# A nanobody against a Vulcanisaeta SpoVT-AbrB domain protein

The target is a SpoVT-AbrB domain-containing protein from the archaeon Vulcanisaeta, and the sequence used may represent just one domain.

Target sequence: MTFTEEIKVGRKGLPVNELPYTIKVYINNQVLVPANLVRSLGLDKVKYVSVIMEYNGYKIEVDNVKLLRTRHTASRQFTIPKEIREKYGIRPFDNVTIHMIIPRQAPPPLKN

Starting nanobody: EVQLVESGGGLVQAGGSLRLSCVASGITDSDQVFAWYRQPPGNERDWVATIGRKLTQYADSVKGRFTVSRDNAKNTLYLQMNSLEPEDTATYYCWDIKNLIWGQGTLVTVSS

Backbone model:
Amino acid sequence: MTFTEEIKVGRKGLPVNELPYTIKVYINNQVLVPANLVRSLGLDKVKYVSVIMEYNGYKIEVDNVKLLRTRHTASRQFTIPKEIREKYGIRPFDNVTIHMIIPRQAPPPLKN
Amino acid sequence: EVQLVESGGGLVQAGGSLRLSCVASGITDSDQVFAWYRQPPGNERDWVATIGRKLTQYADSVKGRFTVSRDNAKNTLYLQMNSLEPEDTATYYCWDIKNLIWGQGTLVTVSS
Repeated sequence: MTFTEEIKVGRKGLPVNELPYTIKVYINNQVLVPANLVRSLGLDKVKYVSVIMEYNGYKIEVDNVKLLRTRHTASRQFTIPKEIREKYGIRPFDNVTIHMIIPRQAPPPLKN
Repeated sequence: EVQLVESGGGLVQAGGSLRLSCVASGITDSDQVFAWYRQPPGNERDWVATIGRKLTQYADSVKGRFTVSRDNAKNTLYLQMNSLEPEDTATYYCWDIKNLIWGQGTLVTVSS
């Protein structure tokens, strides 16, 4: 495992299209998945993801969270679950680092 | 419409290698995003790897041993599996993430 690329901290208006990336948690406890990354990972139709996230030195698996659409962009958002926020002390405006975004399967197709 | 067909599964000794193929048919885009998943006997489907447009991600359990690649001329995705362990025993599926289409799976059995 190597995250050999330099971590880039997104500023307002700067595109972020790589993993890992560091970003502030929104006031509503949501985390942005930038549009370029949505396109790079093919997440346009994906409704659920698991996320490997880092906060204060902890590696945190955020399992099977809903990938929410934004009204006017191709970006997505997910809400950090309350139990995770409480366990690790994650608050709005804290920085989190997103390492992996794992698409979750739609329900399996009917046999054959 | 897109169809995916996996092949290359079989019985292999621990420490061995195997290459799986996933052939995509129908109208496909050469920059589509695909994933490999596996389902061990009696367990839920686990993510293995994603081939994104410019990003490739691997599950920690396979990193360094498995490599994904594609041959756009043949519309074929590959999963090269080296240093196989009994825990790698599973039915392996490819998934067209953009179109939400799964292959039928190919069984890999790793004997100790």

The site comprises a target helix (L37 to L41), the following loop (G42 to V46), and a strand with its continuation (H99 to Q105), together with N17 to L19 and K59. Numbering is sequential along each chain and follows no antibody scheme.

All structures and binding outcomes here are computational predictions, and none has been measured. Each mutant carries one or more swaps made in the incumbent, the best design so far, and is compared with it.

## CDR2 and the base of CDR3

Following L55K/W95N, predicted binding to the target is greatly reduced. In the starting binder, L55 of CDR2 rests against target L19 and L41, while W95 of CDR3 covers target P103 and Q105. Both become polar, and the mutant cannot be placed reliably. Loss of hydrophobic contact is a likely cause, though neither swap can be singled out.

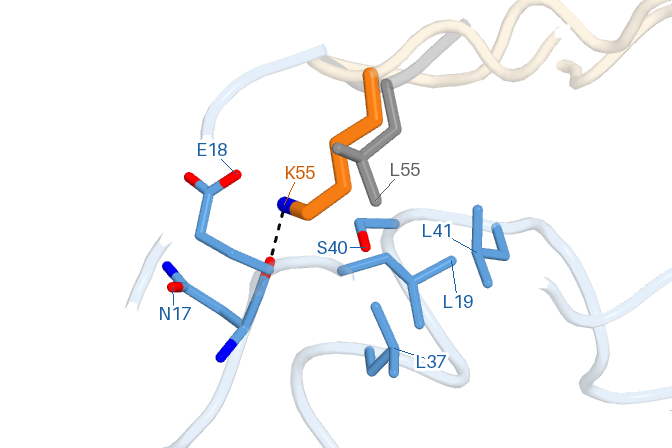
L55K near target L19, S40 and L41, with the old side chain gray, the new one orange and target residues blue. Here and below, any dashes link polar atoms that lie close in one sampled model; the text counts only contacts that most of the models share.

With T50R/L55I, the incumbent is expected to remain by far the better binder. Binder T50 only grazes target P103, so a long, charged arginine may lack room there. The mutant has no dependable bound model, however, and the effect of L55I cannot be separated.

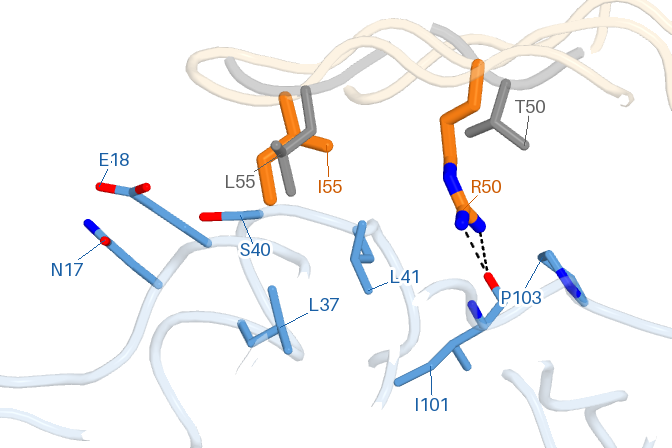
T50R and L55I, with target L41, I101 and P103.

## The three loops around the site

The L100F mutant's modelled grip is looser than before. Binder L100 lies against target K45, whereas phenylalanine meets target Q105 and the nanobody shifts. New contacts form, including a salt bridge from binder R53 to target D44, but binder V33 leaves target L41 and binder L55 leaves target L19. These hydrophobic losses may outweigh the gains.

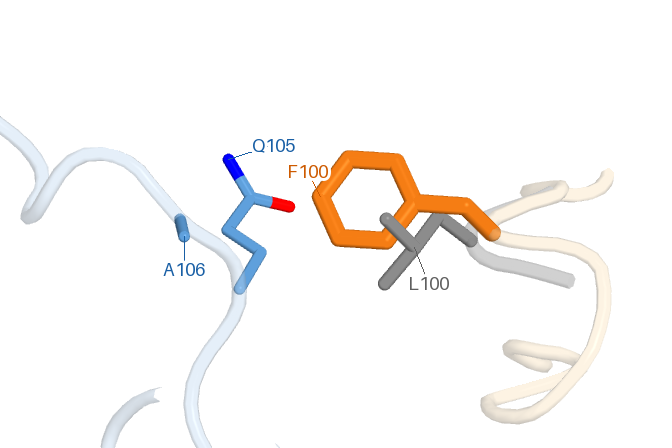
L100F beside target Q105 and A106, with the old binder laid onto the new pose.

According to the prediction, V33Y makes the binder much worse at holding the target. V33 of CDR1 sits against target L41 and G42, where the helix ends. No convincing complex emerges with tyrosine, suggesting that its ring is too large for this close approach.

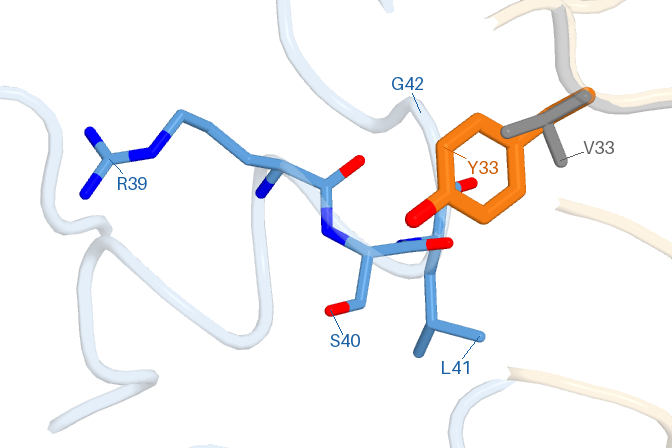
V33Y near target R39 to G42, with the mutant laid onto the earlier design's pose.

Following L55F, computed binding is reduced. The ring contacts target S40 and L41, where leucine meets L19 and L41, and the binder moves. Binder R53 loses its hydrogen bonds to the backbone of target R39 and S40, as does binder Q57 to target I101. Accommodating the ring apparently pulls these partners out of register.

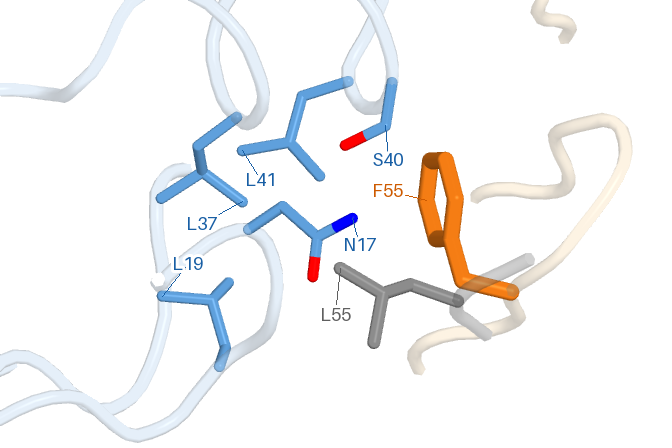
L55F among target L19, S40 and L41.

## The target strand and its surroundings

Against Y58N/I97Q, the incumbent is predicted to be much the stronger binder. Binder Y58 scarcely reaches target M100, while binder I97 lies on target P103. A polar amide may be a poor partner for the proline ring, but two swaps and no trustworthy bound structure leave the cause open.

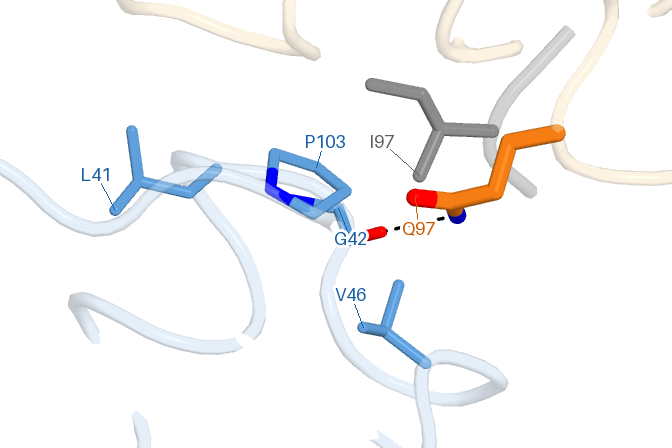
I97Q near target V46 and P103.

The W95S mutant's predicted grip is far looser, and its placement is uncertain. Serine cannot reproduce the broad face that tryptophan presents to target P103 and Q105. Aromatic rings pair well with proline, and this single swap suggests that binder W95 is an anchor.

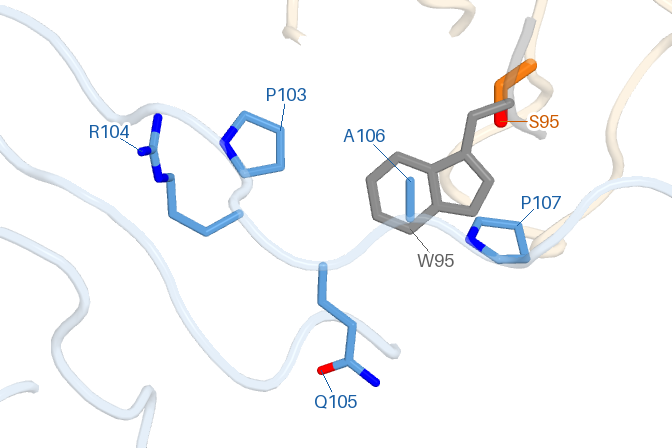
W95S beside target P103, R104 and Q105.

By the calculation, L55N/Y58E makes the binder worse at holding the target. Binder N55 hydrogen-bonds to target S40 and the backbone of N17, in place of packing against L19 and L41. Binder E58 remains marginal to target M100. The new bonds may not repay the lost nonpolar contact, although the added charge could also contribute.

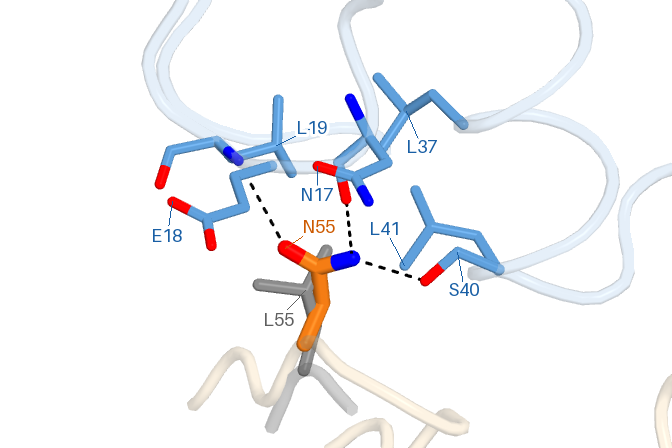
L55N among target N17, L19, S40 and L41.

## CDR3 between target K45 and Q105

Following L100W, predicted binding is sharply reduced. The binder leucine that touches target K45 becomes the largest side chain, and no reliable complex results. Together with L100F, this suggests that aromatic bulk fits poorly here.

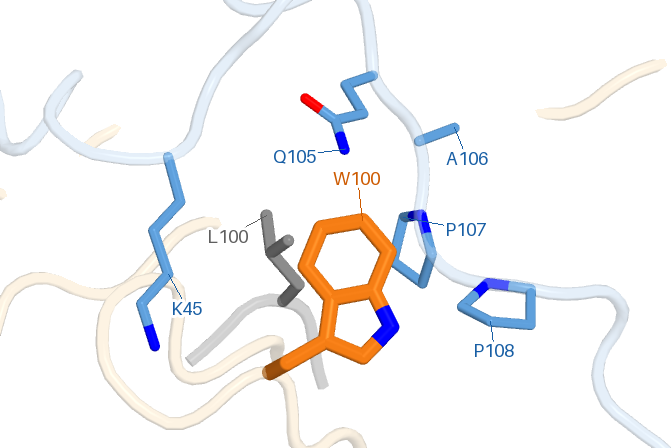
L100W with target K45 and Q105 to P108.

With L100D, the incumbent is outperformed in the prediction. Aspartate gives up leucine's contact with target K45 to lie against target Q105 and hydrogen-bond to it. As the nanobody resettles, its Y37 bonds to target R104, its T50 meets target P103 and its R53 meets target G42, although its V33 leaves target L41. A small polar residue seems to permit better seating, and L100D is carried forward.

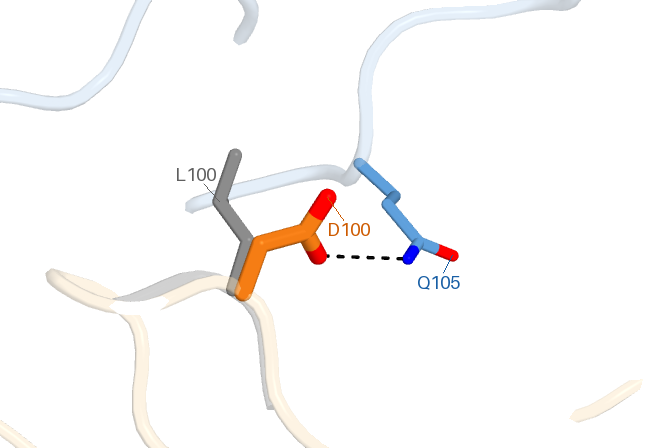
L100D beside target Q105, with the old binder laid onto the new pose.

## CDR2 along the helix

The L55F/Y58F mutant's computed grip is looser than the new incumbent's. Binder L55 now touches target E18, S40 and L41 and shares a backbone hydrogen bond with S40. Phenylalanine reaches target L19, L37, S40 and L41 but lacks that bond, while binder F58 stays peripheral. The binder shifts and surrenders the contacts just gained by its Y37, T50 and R53, so the ring again appears to disturb the wider fit.

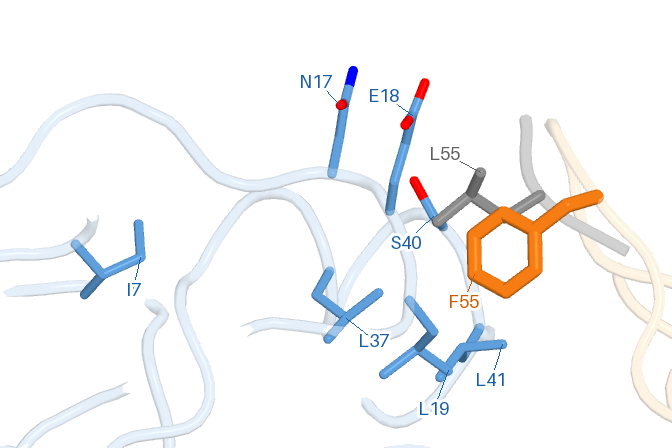
L55F among target L19, L37, S40 and L41.

According to the prediction, L55I leaves the binder about equally good at holding the target. Isoleucine still packs against target S40 and L41, but loses E18 and the backbone bond. Some contacts of binder Y37, R53 and D100 also lapse, so contacts alone do not explain the tie. The incumbent stays, and this tolerance points toward arginine as the difficulty in T50R/L55I.

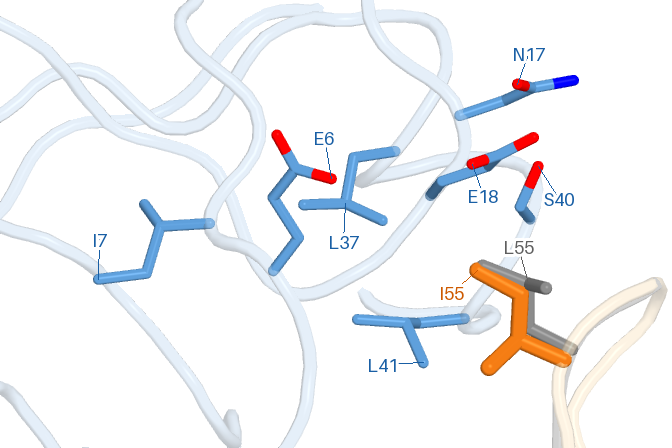
L55I near target E18, S40 and L41.

Following Q57F, modelled binding is greatly reduced. Binder Q57 both rests on target L19 and L41 and hydrogen-bonds to the backbone of target I101. Phenylalanine is bulkier and its side chain cannot make that bond, which may be why no credible complex is found.

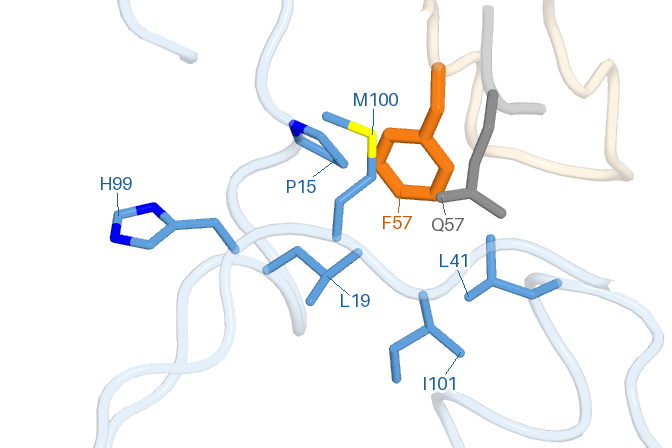
Q57F near target L19, L41 and I101.

## The rim of the interface

With K98N, the incumbent is predicted to be surpassed. Both lysine and asparagine at this CDR3 position only brush target K45, so no new contact accounts for the gain. Removing a positive charge near that lysine may relieve repulsion. K98N joins L100D in the incumbent.

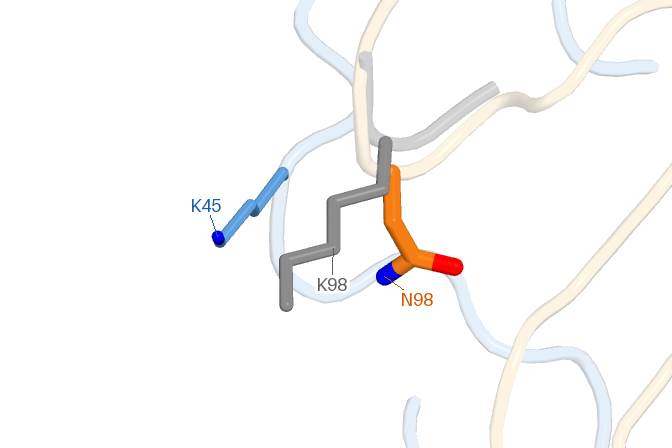
K98N beside target K45.

The Y58L mutant's expected grip is about as tight as before. Either side chain makes only glancing contact with target M100, consistent with a minor role for binder position 58. The swap is not kept.

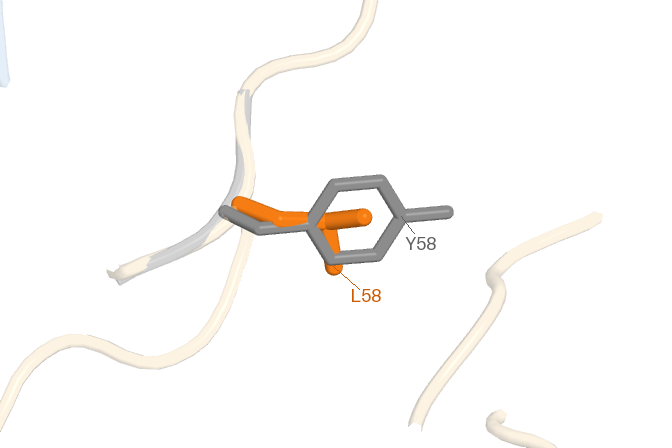
Y58L, with no target residue close enough to be drawn.

## The helix end and its neighbours

By the calculation, L55V/D100N makes the binder worse at holding the target. Binder V55 keeps target L41 and the backbone bond to S40, trading packing against E18 for S40. Binder N100 still hydrogen-bonds to target Q105. With contacts so similar, either the shorter side chain or the lost negative charge could be responsible.

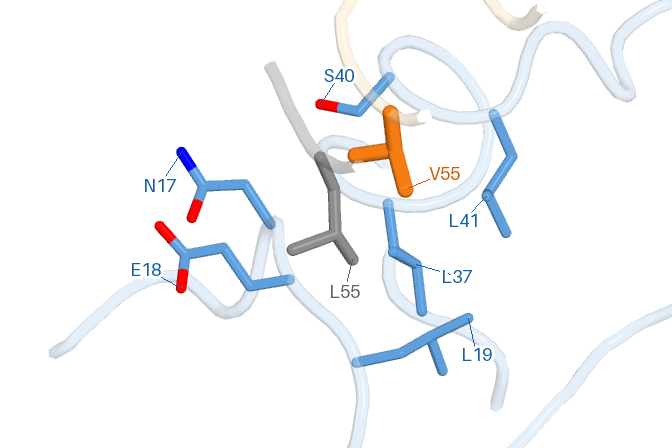
L55V near target E18, S40 and L41.

Following V33A/L55I, predicted binding is enhanced. Binder A33 retains contact with target G42, and binder I55 keeps the backbone bond to target S40 while packing against S40 and L41 instead of E18 and L41. Elsewhere, binder I97 reaches target V46, and binder N98 gains hydrogen bonds to the backbone of target G42 and D44. Alanine may let CDR3 approach more closely, but it is not tested alone, and the tie for L55I comes from an earlier incumbent. Both swaps are kept.

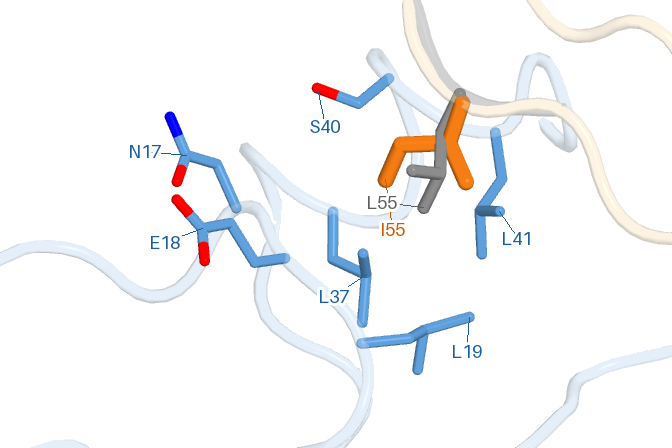
L55I among target E18, L37, S40 and L41.

## The whole interface

The best design is V33A/L55I/K98N/L100D. It is predicted to bind far better than the starting nanobody, and its interface is modelled with confidence.

Final sequence: EVQLVESGGGLVQAGGSLRLSCVASGITDSDQAFAWYRQPPGNERDWVATIGRKITQYADSVKGRFTVSRDNAKNTLYLQMNSLEPEDTATYYCWDINNDIWGQGTLVTVSS

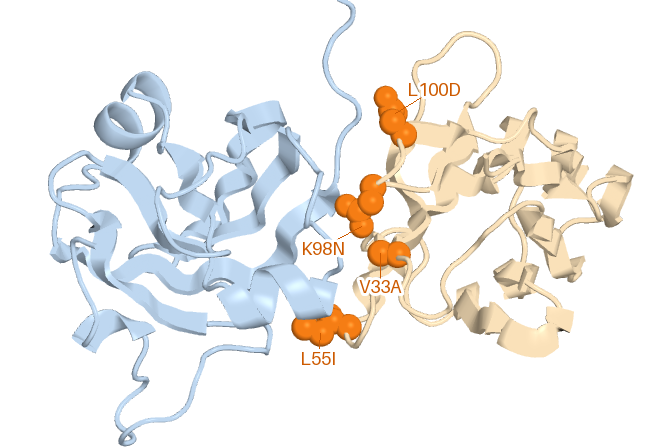
The final complex, with the target pale blue, the binder pale orange and side chains that differ from the start as orange spheres.

Along the target strand, the predictions favor nonpolar cover for P103, supplied by binder W95 and I97 beside a compact T50. They also favor glutamine at binder position 57, which combines packing with a bond to the target backbone. The framework adds contacts that no swap tests: binder Y37 with target P103 and R104, binder W47 with target M100 and I102, and binder D60 with target K59.

At the helix, they favor a small residue at binder position 33 and leucine or isoleucine at 55, with the CDR2 backbone bonded to target S40. In CDR3, they favor asparagine at 98, bonding to the backbone of the target loop, and aspartate at 100, although that residue has no clear contact in the final model.

The swaps to avoid, by these predictions, are aromatic rings at binder positions 33, 55, 57 and 100, a small polar replacement for W95, and probably arginine at 50. Extra local contacts are worth seeking only when the rest of the interface stays in register.